The target was 3-hydroxyanthranilate 3,4-dioxygenase, represented by this sequence: MQLVNEYWSPKILGEVNSSYVKIFKAKGEFVWHKHENEDEFFLVVKGQLIIKLKSRDITLNEGEFFIVPKNTDHMPYAKEEAHALLFELKQVINTGETTSEKTVENPEWL

The starting design was a 76-residue minibinder: NLFSKGNVDPELLERILVALRAAQRRAKDEELYVLIQMMILLVEFMLSKDPRRKAEIRAERERLSRRDDELARARQ

A model of the two together, with the target as the first chain:
């Protein structure tokens, strides 16, 4: 993904209603976090993303999606580089309530 | 550079579109189907170079946005 050069750094493709469509590259572990009031739609564009939940792991291959319900602790993980699309309300910060060096407060537009 | 920001790699957009269409085939209800369709149209708009097609896509996105609002209100 030529315009997305770092891992866990969502870039905005566009808007749909009150939500952003974002794209990011994944490799390794993100951080455990949650979004108290917002659902998150994850779709795999390339490779494999695992969404770790406290209760189980959700494995997503290309073209598969999962909606993480609001107020659900989760950690995205990718063994090898993967590309994923996020769809979520504009107020969502990627690390939620967790303070992290991976926090992206003002994602760039592509 | 405005051109850099406005020139998303078409290969990336095509891969996103393939993934969105696959996801749409798995949509279990109208709300999700419409939501994915709006994302598809967004990407198709970004890919199209034909002003007539762009206008058609914009109009359909507006129609689906209204449908999505109706579906959300019906749940409440």
């Amino acid at each position: 993904m030529q315009l997305v050069n770092e891992y866990w750094s969502p870039k905005i493709l566009g808007e749909v209603n009150s939500s952003y469509v974002k794209i990011f590259k994944a490799k390794g572990e993100f951080v455990w976090h949650k979004h108290e009031n917002e659902d998150e739609f994850f779709l795999v564009v390339k490779g494999q993303l695992i969404i770790k939940l406290k209760s189980r792991d959700i494995t997503l291959n290309e073209g598969e999606f999962f909606i993480v319900p609001k107020n659900t602790d989760h950690m995205p993980y990718a063994k090898e580089e993967a590309h994923a699309l996020l769809f979520e309300l504009k107020q969502v910060i990627n690390t939620g309530e967790t303070t992290s060096e991976k926090t992206v407060e003002n994602p760039e537009w592509l | 550079n405005l051109f850099s920001k406005g020139n998303v790699d078409p290969e990336l957009l095509e891969r996103i579109l393939v993934a969105l269409r696959a996801a749409q085939r798995r949509a279990k209800d109208e709300e999700l189907y419409v939501l994915i369709q709006m994302m598809i149209l967004l990407v198709e708009f970004m890919l199209s170079k034909d002003p007539r097609r762009k206008a058609e896509i914009r109009a359909e996105r507006e129609r689906l946005s209204r449908r999505d609002d109706e579906l959300a209100r019906a749940r409440q």

The site was a largely hydrophobic face of the target's β-strands. Binder helix 1 lay across target Ile23, Leu43, Val45, Gly63 and Phe65, and helix 2 covered target Gly14, Val16, Val21, Phe41, Phe65 and Phe87. Helix 3 hydrogen-bonded to target Glu15 and Asn17, while binder Val8 rested on target Leu110. Every structure and binding effect described here was predicted by computation, not measured. Each variant was made by changing the current lead, initially the starting design, so replaced residues always belong to the binder.

With glutamate in place of Arg15 and alanine in place of Ser65, the first variant greatly underperformed the starting design in silico. Arg15, in helix 1, had only grazed target Val45 and His83, whereas Ser65, in helix 3, had hydrogen-bonded to target Asn17. No reliable binding arrangement emerged, and either the charge reversal or the lost hydroxyl could have been responsible.

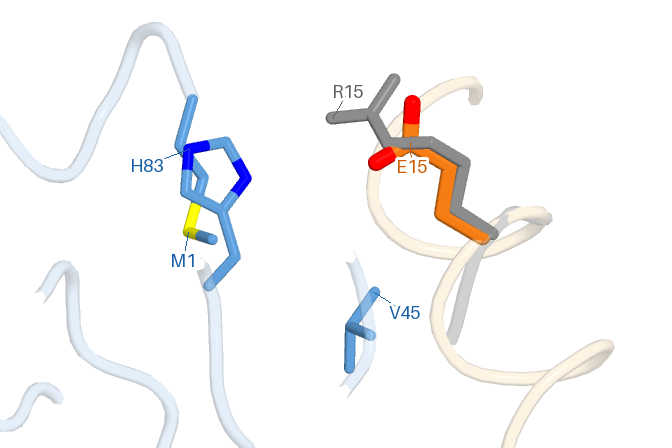
Glutamate (orange) in place of Arg15 (gray), overlaid on the earlier pose, with target Met1, Val45 and His83 (blue). Here and below, any dashes link polar atoms that lie close in one sampled model; the text follows the consensus of the predictions, so the two can differ.

Aspartate in place of Ala22, together with valine in place of Met39, underperformed the current lead by a wide margin. Ala22 had sat against target Gly63, and Met39 had reached from helix 2 to target Val21, Phe41 and Phe87. The variant could not be placed with confidence, but shorter, branched valine would plausibly leave that hydrophobic patch underfilled.

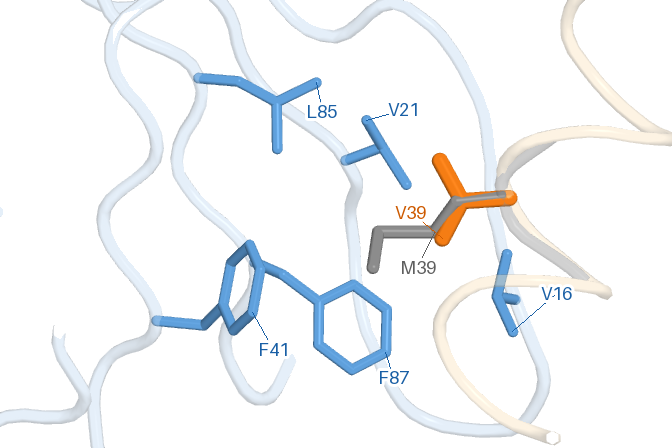
Valine in place of Met39, overlaid on the earlier pose near target Val21, Phe41 and Phe87.

A variant carrying glycine in place of Lys5 and arginine in place of Ile16 underperformed severely. Lys5, in a loop, had brushed target Trp109 and Leu110, while Ile16 had seated helix 1 on target Ile23 and Val45. Burying a charge among those aliphatic side chains was a likely cost, although the modelled complex was too uncertain to confirm it.

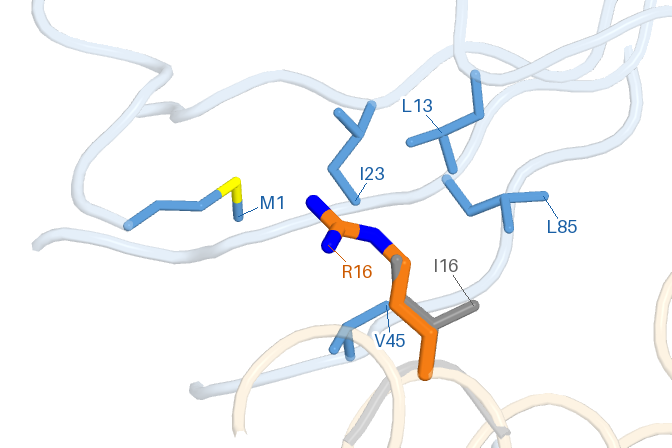
Arginine in place of Ile16, overlaid on the earlier pose near target Ile23 and Val45.

Tryptophan in place of Leu35 was paired with phenylalanine in place of Leu42, and the result greatly underperformed. In helix 2, Leu35 had met target Phe87, and Leu42 had met target Gly14 and Val21. Both changes preserved hydrophobicity, so the lack of a dependable pose suggested a problem of size or shape.

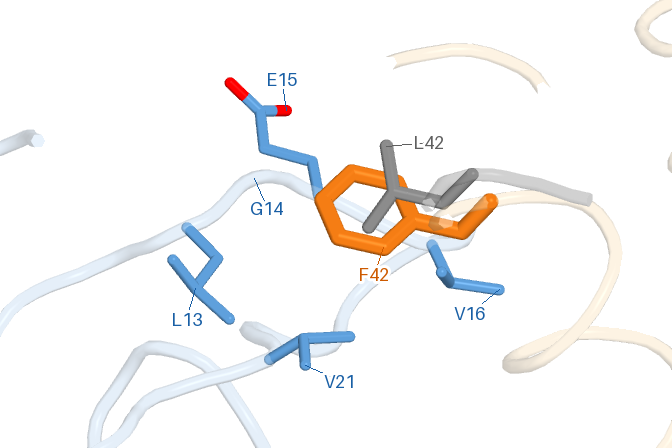
Phenylalanine in place of Leu42, with target Gly14, Val16 and Val21.

Tryptophan in place of Lys5, with valine in place of Ile16, underperformed the current lead, though less heavily than the preceding variants. Its position on the target was uncertain. Valine may have retained some of isoleucine's fit against target Ile23 and Val45, but its effect could not be separated from that of a bulky ring near target Trp109 and Leu110.

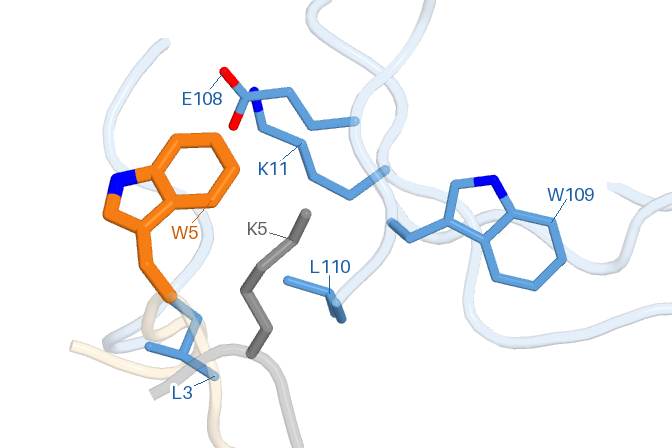
Tryptophan in place of Lys5, overlaid on the earlier pose near target Trp109 and Leu110.

Combining valine in place of Met39 with alanine in place of Ser65 gave a variant that strongly underperformed in silico. It shortened the side chain facing target Val21, Phe41 and Phe87, removed the hydroxyl that had bonded to target Asn17, and yielded no convincing complex. Both changes had already appeared in poor variants, but neither had been tested alone.

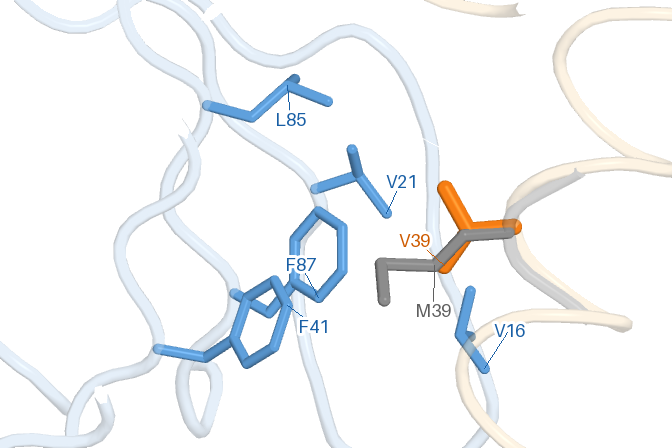
Valine in place of Met39, with target Val21, Phe41 and Phe87.

Serine in place of Asp9 and lysine in place of Leu32 together underperformed by a large margin. Asp9, in a loop, had made no persistent target contact, whereas Leu32, in helix 2, had leaned on target Phe65. A charge against that aromatic ring seemed the likelier cause, although no trustworthy pose was obtained.

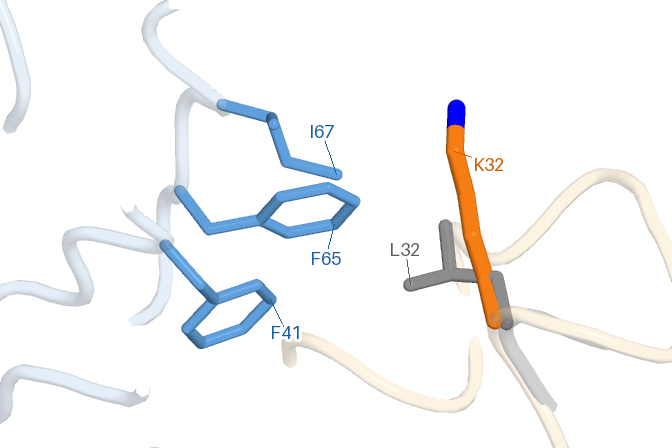
Lysine in place of Leu32, overlaid on the earlier pose near target Phe41, Phe65 and Ile67.

With lysine in place of Arg15 and glutamate in place of Ala23, the design greatly underperformed. Lysine kept the positive charge at a marginal contact, but Ala23 had tucked its methyl group against target Leu43 and Phe65. That spot probably offered a carboxylate neither room nor a polar partner, though the variant's geometry remained unresolved.

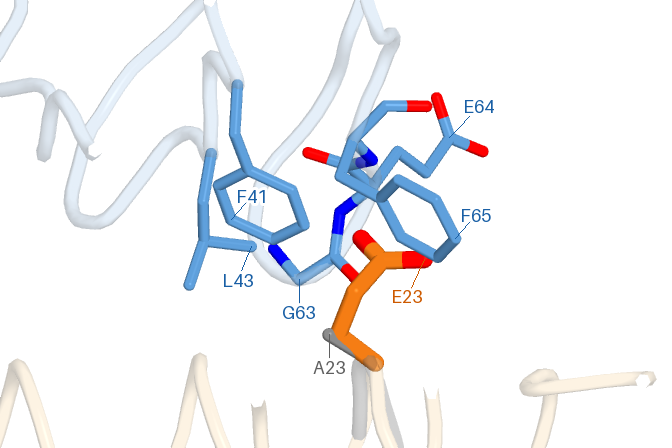
Glutamate in place of Ala23, overlaid on the earlier pose near target Leu43, Gly63 and Phe65.

Tryptophan in place of Leu20, accompanied by asparagine in place of Ile36, underperformed heavily. Leu20 had pressed on target Leu43 from helix 1, and Ile36 had lightly touched target Phe41 from helix 2. Added bulk at one position and polarity at the other could each have disturbed hydrophobic packing, and no reliable complex was predicted.

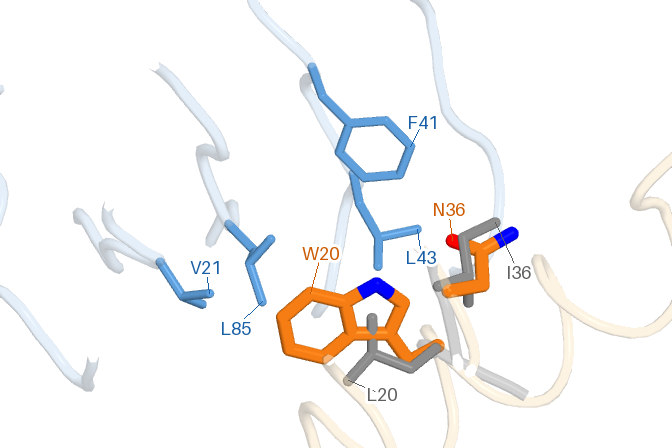
Tryptophan in place of Leu20 and asparagine in place of Ile36, overlaid on the earlier pose near target Phe41 and Leu43.

With glycine in place of Asn1 and phenylalanine in place of Leu2, the design greatly outperformed the current lead in silico, and both changes were carried forward. Neither N-terminal position held a steady target contact before or after, so the contacts did not explain the gain. An effect on the conformation of the binder's first strand was possible.

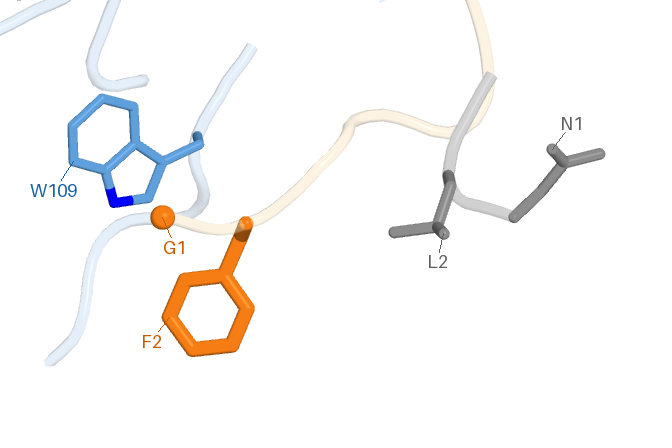
Glycine in place of Asn1 and phenylalanine in place of Leu2 near target Trp109, with the old binder overlaid on the new pose.

Valine in place of Leu12 and phenylalanine in place of Ala19 underperformed the new lead by a wide margin. In helix 1, Leu12 had lacked a lasting target contact, while Ala19 had fitted against target Leu43 and Val45. The variant had no well-defined pose, perhaps because a phenyl ring held the helix away from the sheet.

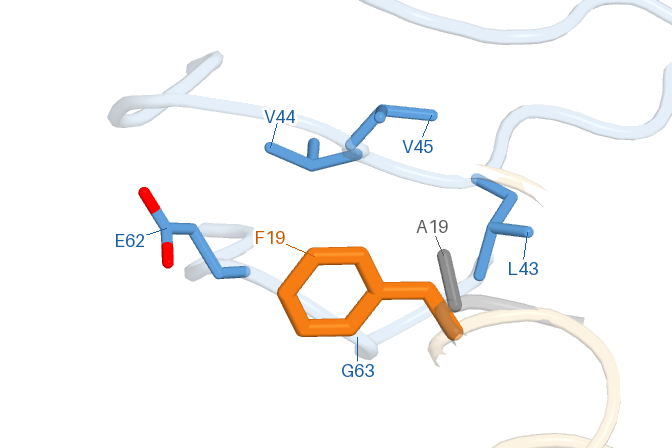
Phenylalanine in place of Ala19, with target Leu43, Val44 and Val45.

A variant with tyrosine in place of Ile36 and glycine in place of Leu42 underperformed severely. In the current lead, Ile36 rested on target Phe41, and Leu42 on target Gly14 and Val21. No dependable complex emerged. Glycine removed a packing side chain and may have loosened helix 2, while tyrosine may have crowded target Phe41.

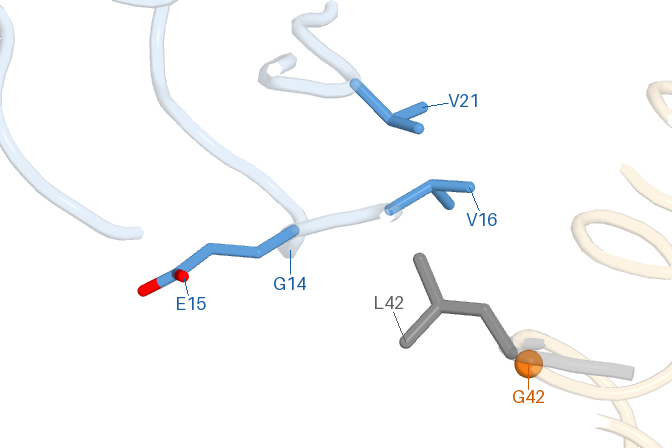
Glycine in place of Leu42, overlaid on the earlier pose near target Gly14, Val16 and Val21.

Glycine in place of Ser4, together with phenylalanine in place of Tyr33, outperformed the current lead, and both were kept. Each change removed a hydroxyl, from the first strand and helix 2 respectively. Neither position engaged the target consistently in either design, leaving the improvement unexplained by contacts.

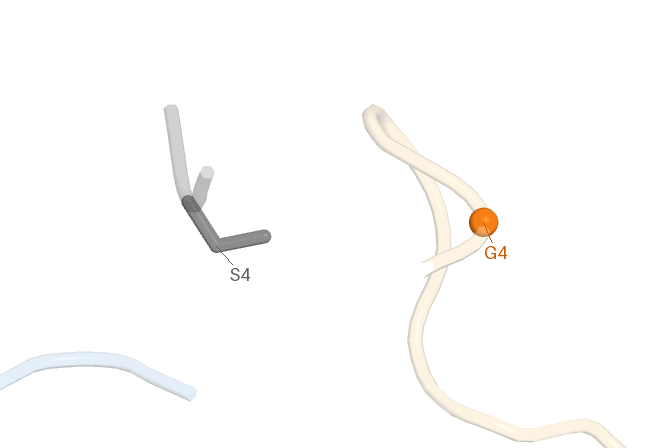
Glycine in place of Ser4, with the old binder overlaid on the new pose and no target residue close enough to draw.

Lysine in place of Asn7 was combined with alanine in place of Leu42, and this variant greatly underperformed. Asn7 was a loop residue without a steady target partner, so suspicion fell on the lost reach toward target Gly14 and Val21. The pose was again uncertain. Larger and smaller replacements of Leu42 had now fared badly, suggesting a need for leucine's shape, although each had come with a second change.

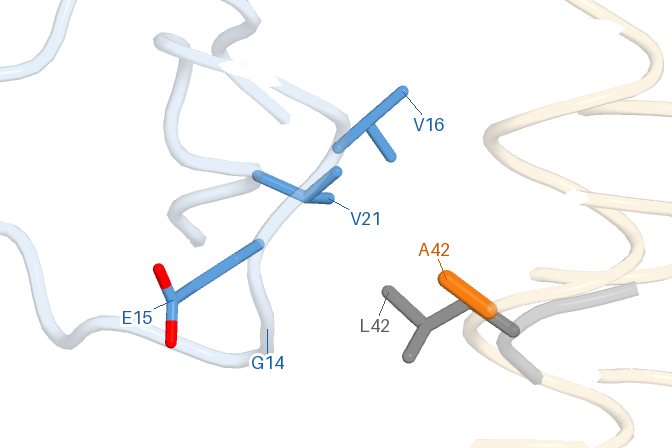
Alanine in place of Leu42, with target Gly14, Val16 and Val21.

Phenylalanine in place of Leu35 and valine in place of Met46 strongly underperformed in silico. These helix 2 positions had contacted target Phe87 and Leu13, respectively. The ring may have been too bulky or the valine too short, and no credible pose was available to distinguish the two.

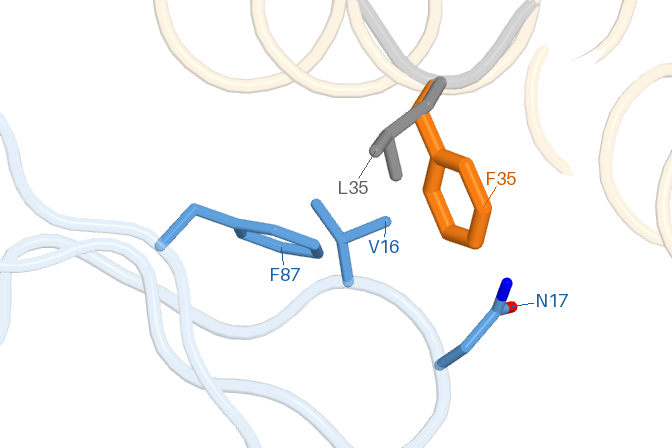
Phenylalanine in place of Leu35, overlaid on the earlier pose near target Val16, Asn17 and Phe87.

With isoleucine in place of Leu35 and tryptophan in place of Met39, the design underperformed by a large margin. The binder adopted a different pose, in which position 35 lost its contact with target Phe87. Trp39 lay on target Leu3, Ile23 and Val45 instead of the Val21, Phe41 and Phe87 patch. The rigid indole probably did not fit where flexible methionine had, and the new contacts apparently did not compensate.

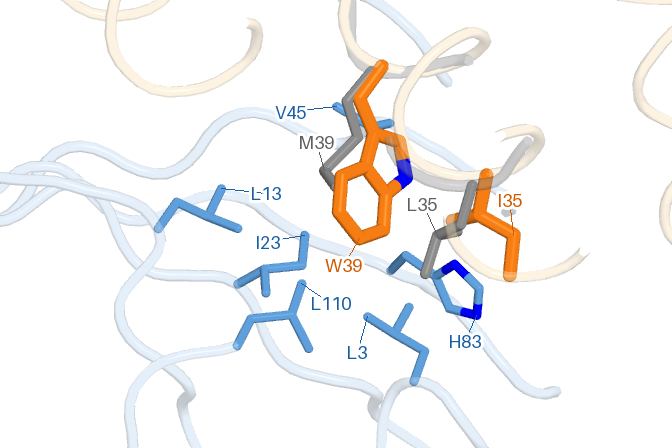
Tryptophan in place of Met39 and isoleucine in place of Leu35, with target Leu3, Ile23 and Val45 and the old binder overlaid on the new pose.

Threonine in place of Ala23, paired with tyrosine in place of Asp68, underperformed heavily. Asp68, in helix 3, no longer held its initial hydrogen bond to target Asn17 in the current lead, but Ala23 still nestled against target Leu43 and Phe65. Although the complex was unresolved, the result suggested that even a modest, uncharged enlargement at position 23 was hard to accommodate.

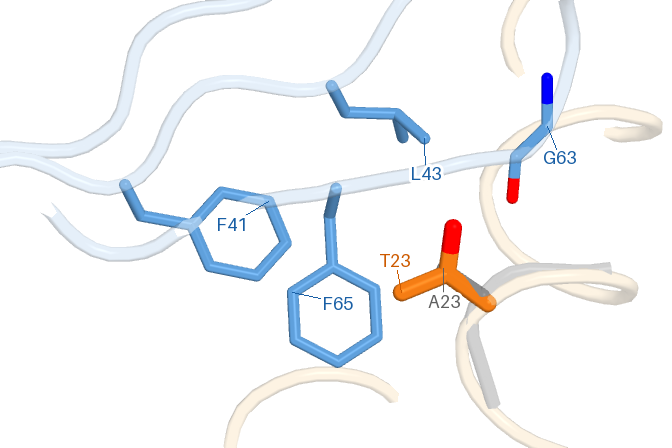
Threonine in place of Ala23, overlaid on the earlier pose near target Leu43, Gly63 and Phe65.

A variant carrying tyrosine in place of Phe3 and glutamine in place of Leu35 outperformed the current lead in silico and replaced it. Phe3 had made no steady contact, whereas Tyr3 lay against target Glu15 and Trp109 and formed a backbone-to-backbone hydrogen bond with that glutamate. Gln35 only skimmed target Phe87, on which leucine had packed. Elsewhere, binder Lys5 gained a backbone hydrogen bond with target Leu13, and binder Leu32 reached target Ile67. The backbone bonds suggested that the binder's N-terminal segment had paired with the edge of the target's sheet. They did not involve tyrosine's hydroxyl, however, and neither change could be credited alone.

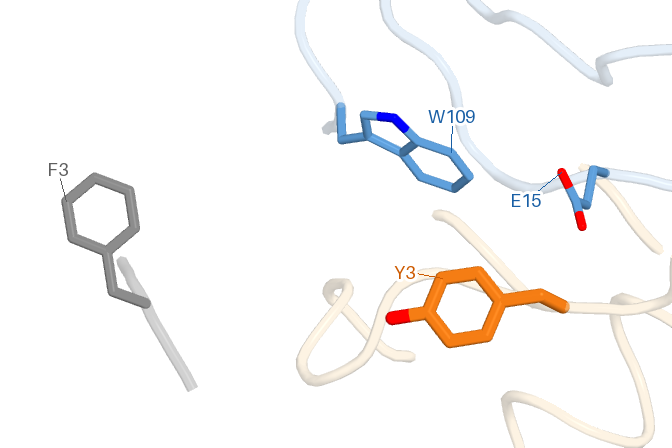
Tyrosine in place of Phe3 beside target Glu15 and Trp109, with the old binder overlaid on the new pose.

This variant was the best overall and greatly outperformed the starting design in silico, with a confidently predicted interface. It retained Gly1, Phe2, Tyr3, Gly4, Phe33 and Gln35 from the accepted changes.

Its sequence was: GFYGKGNVDPELLERILVALRAAQRRAKDEELFVQIQMMILLVEFMLSKDPRRKAEIRAERERLSRRDDELARARQ

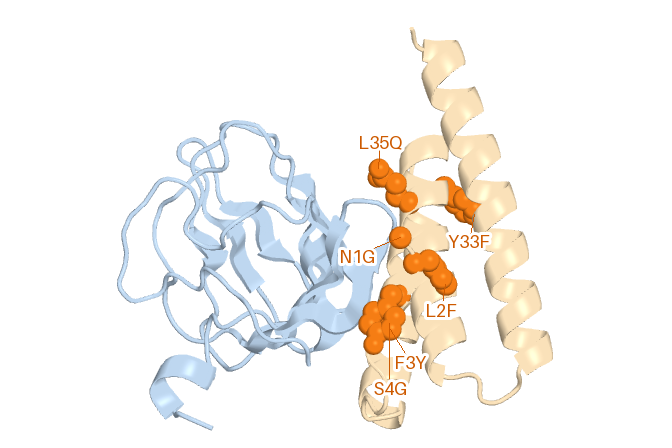
The final complex, with the target in pale blue, the binder in pale orange and side chains differing from the start as orange spheres.

The predictions favored a binder that covered the hydrophobic sheet with closely fitted nonpolar side chains. In helix 1, these were Ile16 on target Ile23 and Val45, Leu20 on target Leu43, and small alanines at positions 19, 22 and 23. In helix 2, they were Leu32 and Ile36 around target Phe41, flexible Met39 among target Val21, Phe41 and Phe87, and Met38, Leu42 and Met46 along the target stretch from Leu13 to Val16. Position 35 tolerated polar glutamine.

Around this core, the favored design made hydrogen bonds from the backbones of binder Gly1, Tyr3 and Lys5 to those of target Asn17, Glu15 and Leu13, with the aromatic ring of Tyr3 near target Trp109. Binder Arg26 and Arg61 bonded to the target Gly63 backbone and to target Asn17, respectively. Because changes always came in pairs, the cautions remained inferences: the predictions disfavored charge at binder positions 16, 22, 23 and 32, added bulk at 19, 20 and 23, polar replacements at 36, and side chains either shorter or bulkier than the originals at 39 and 42.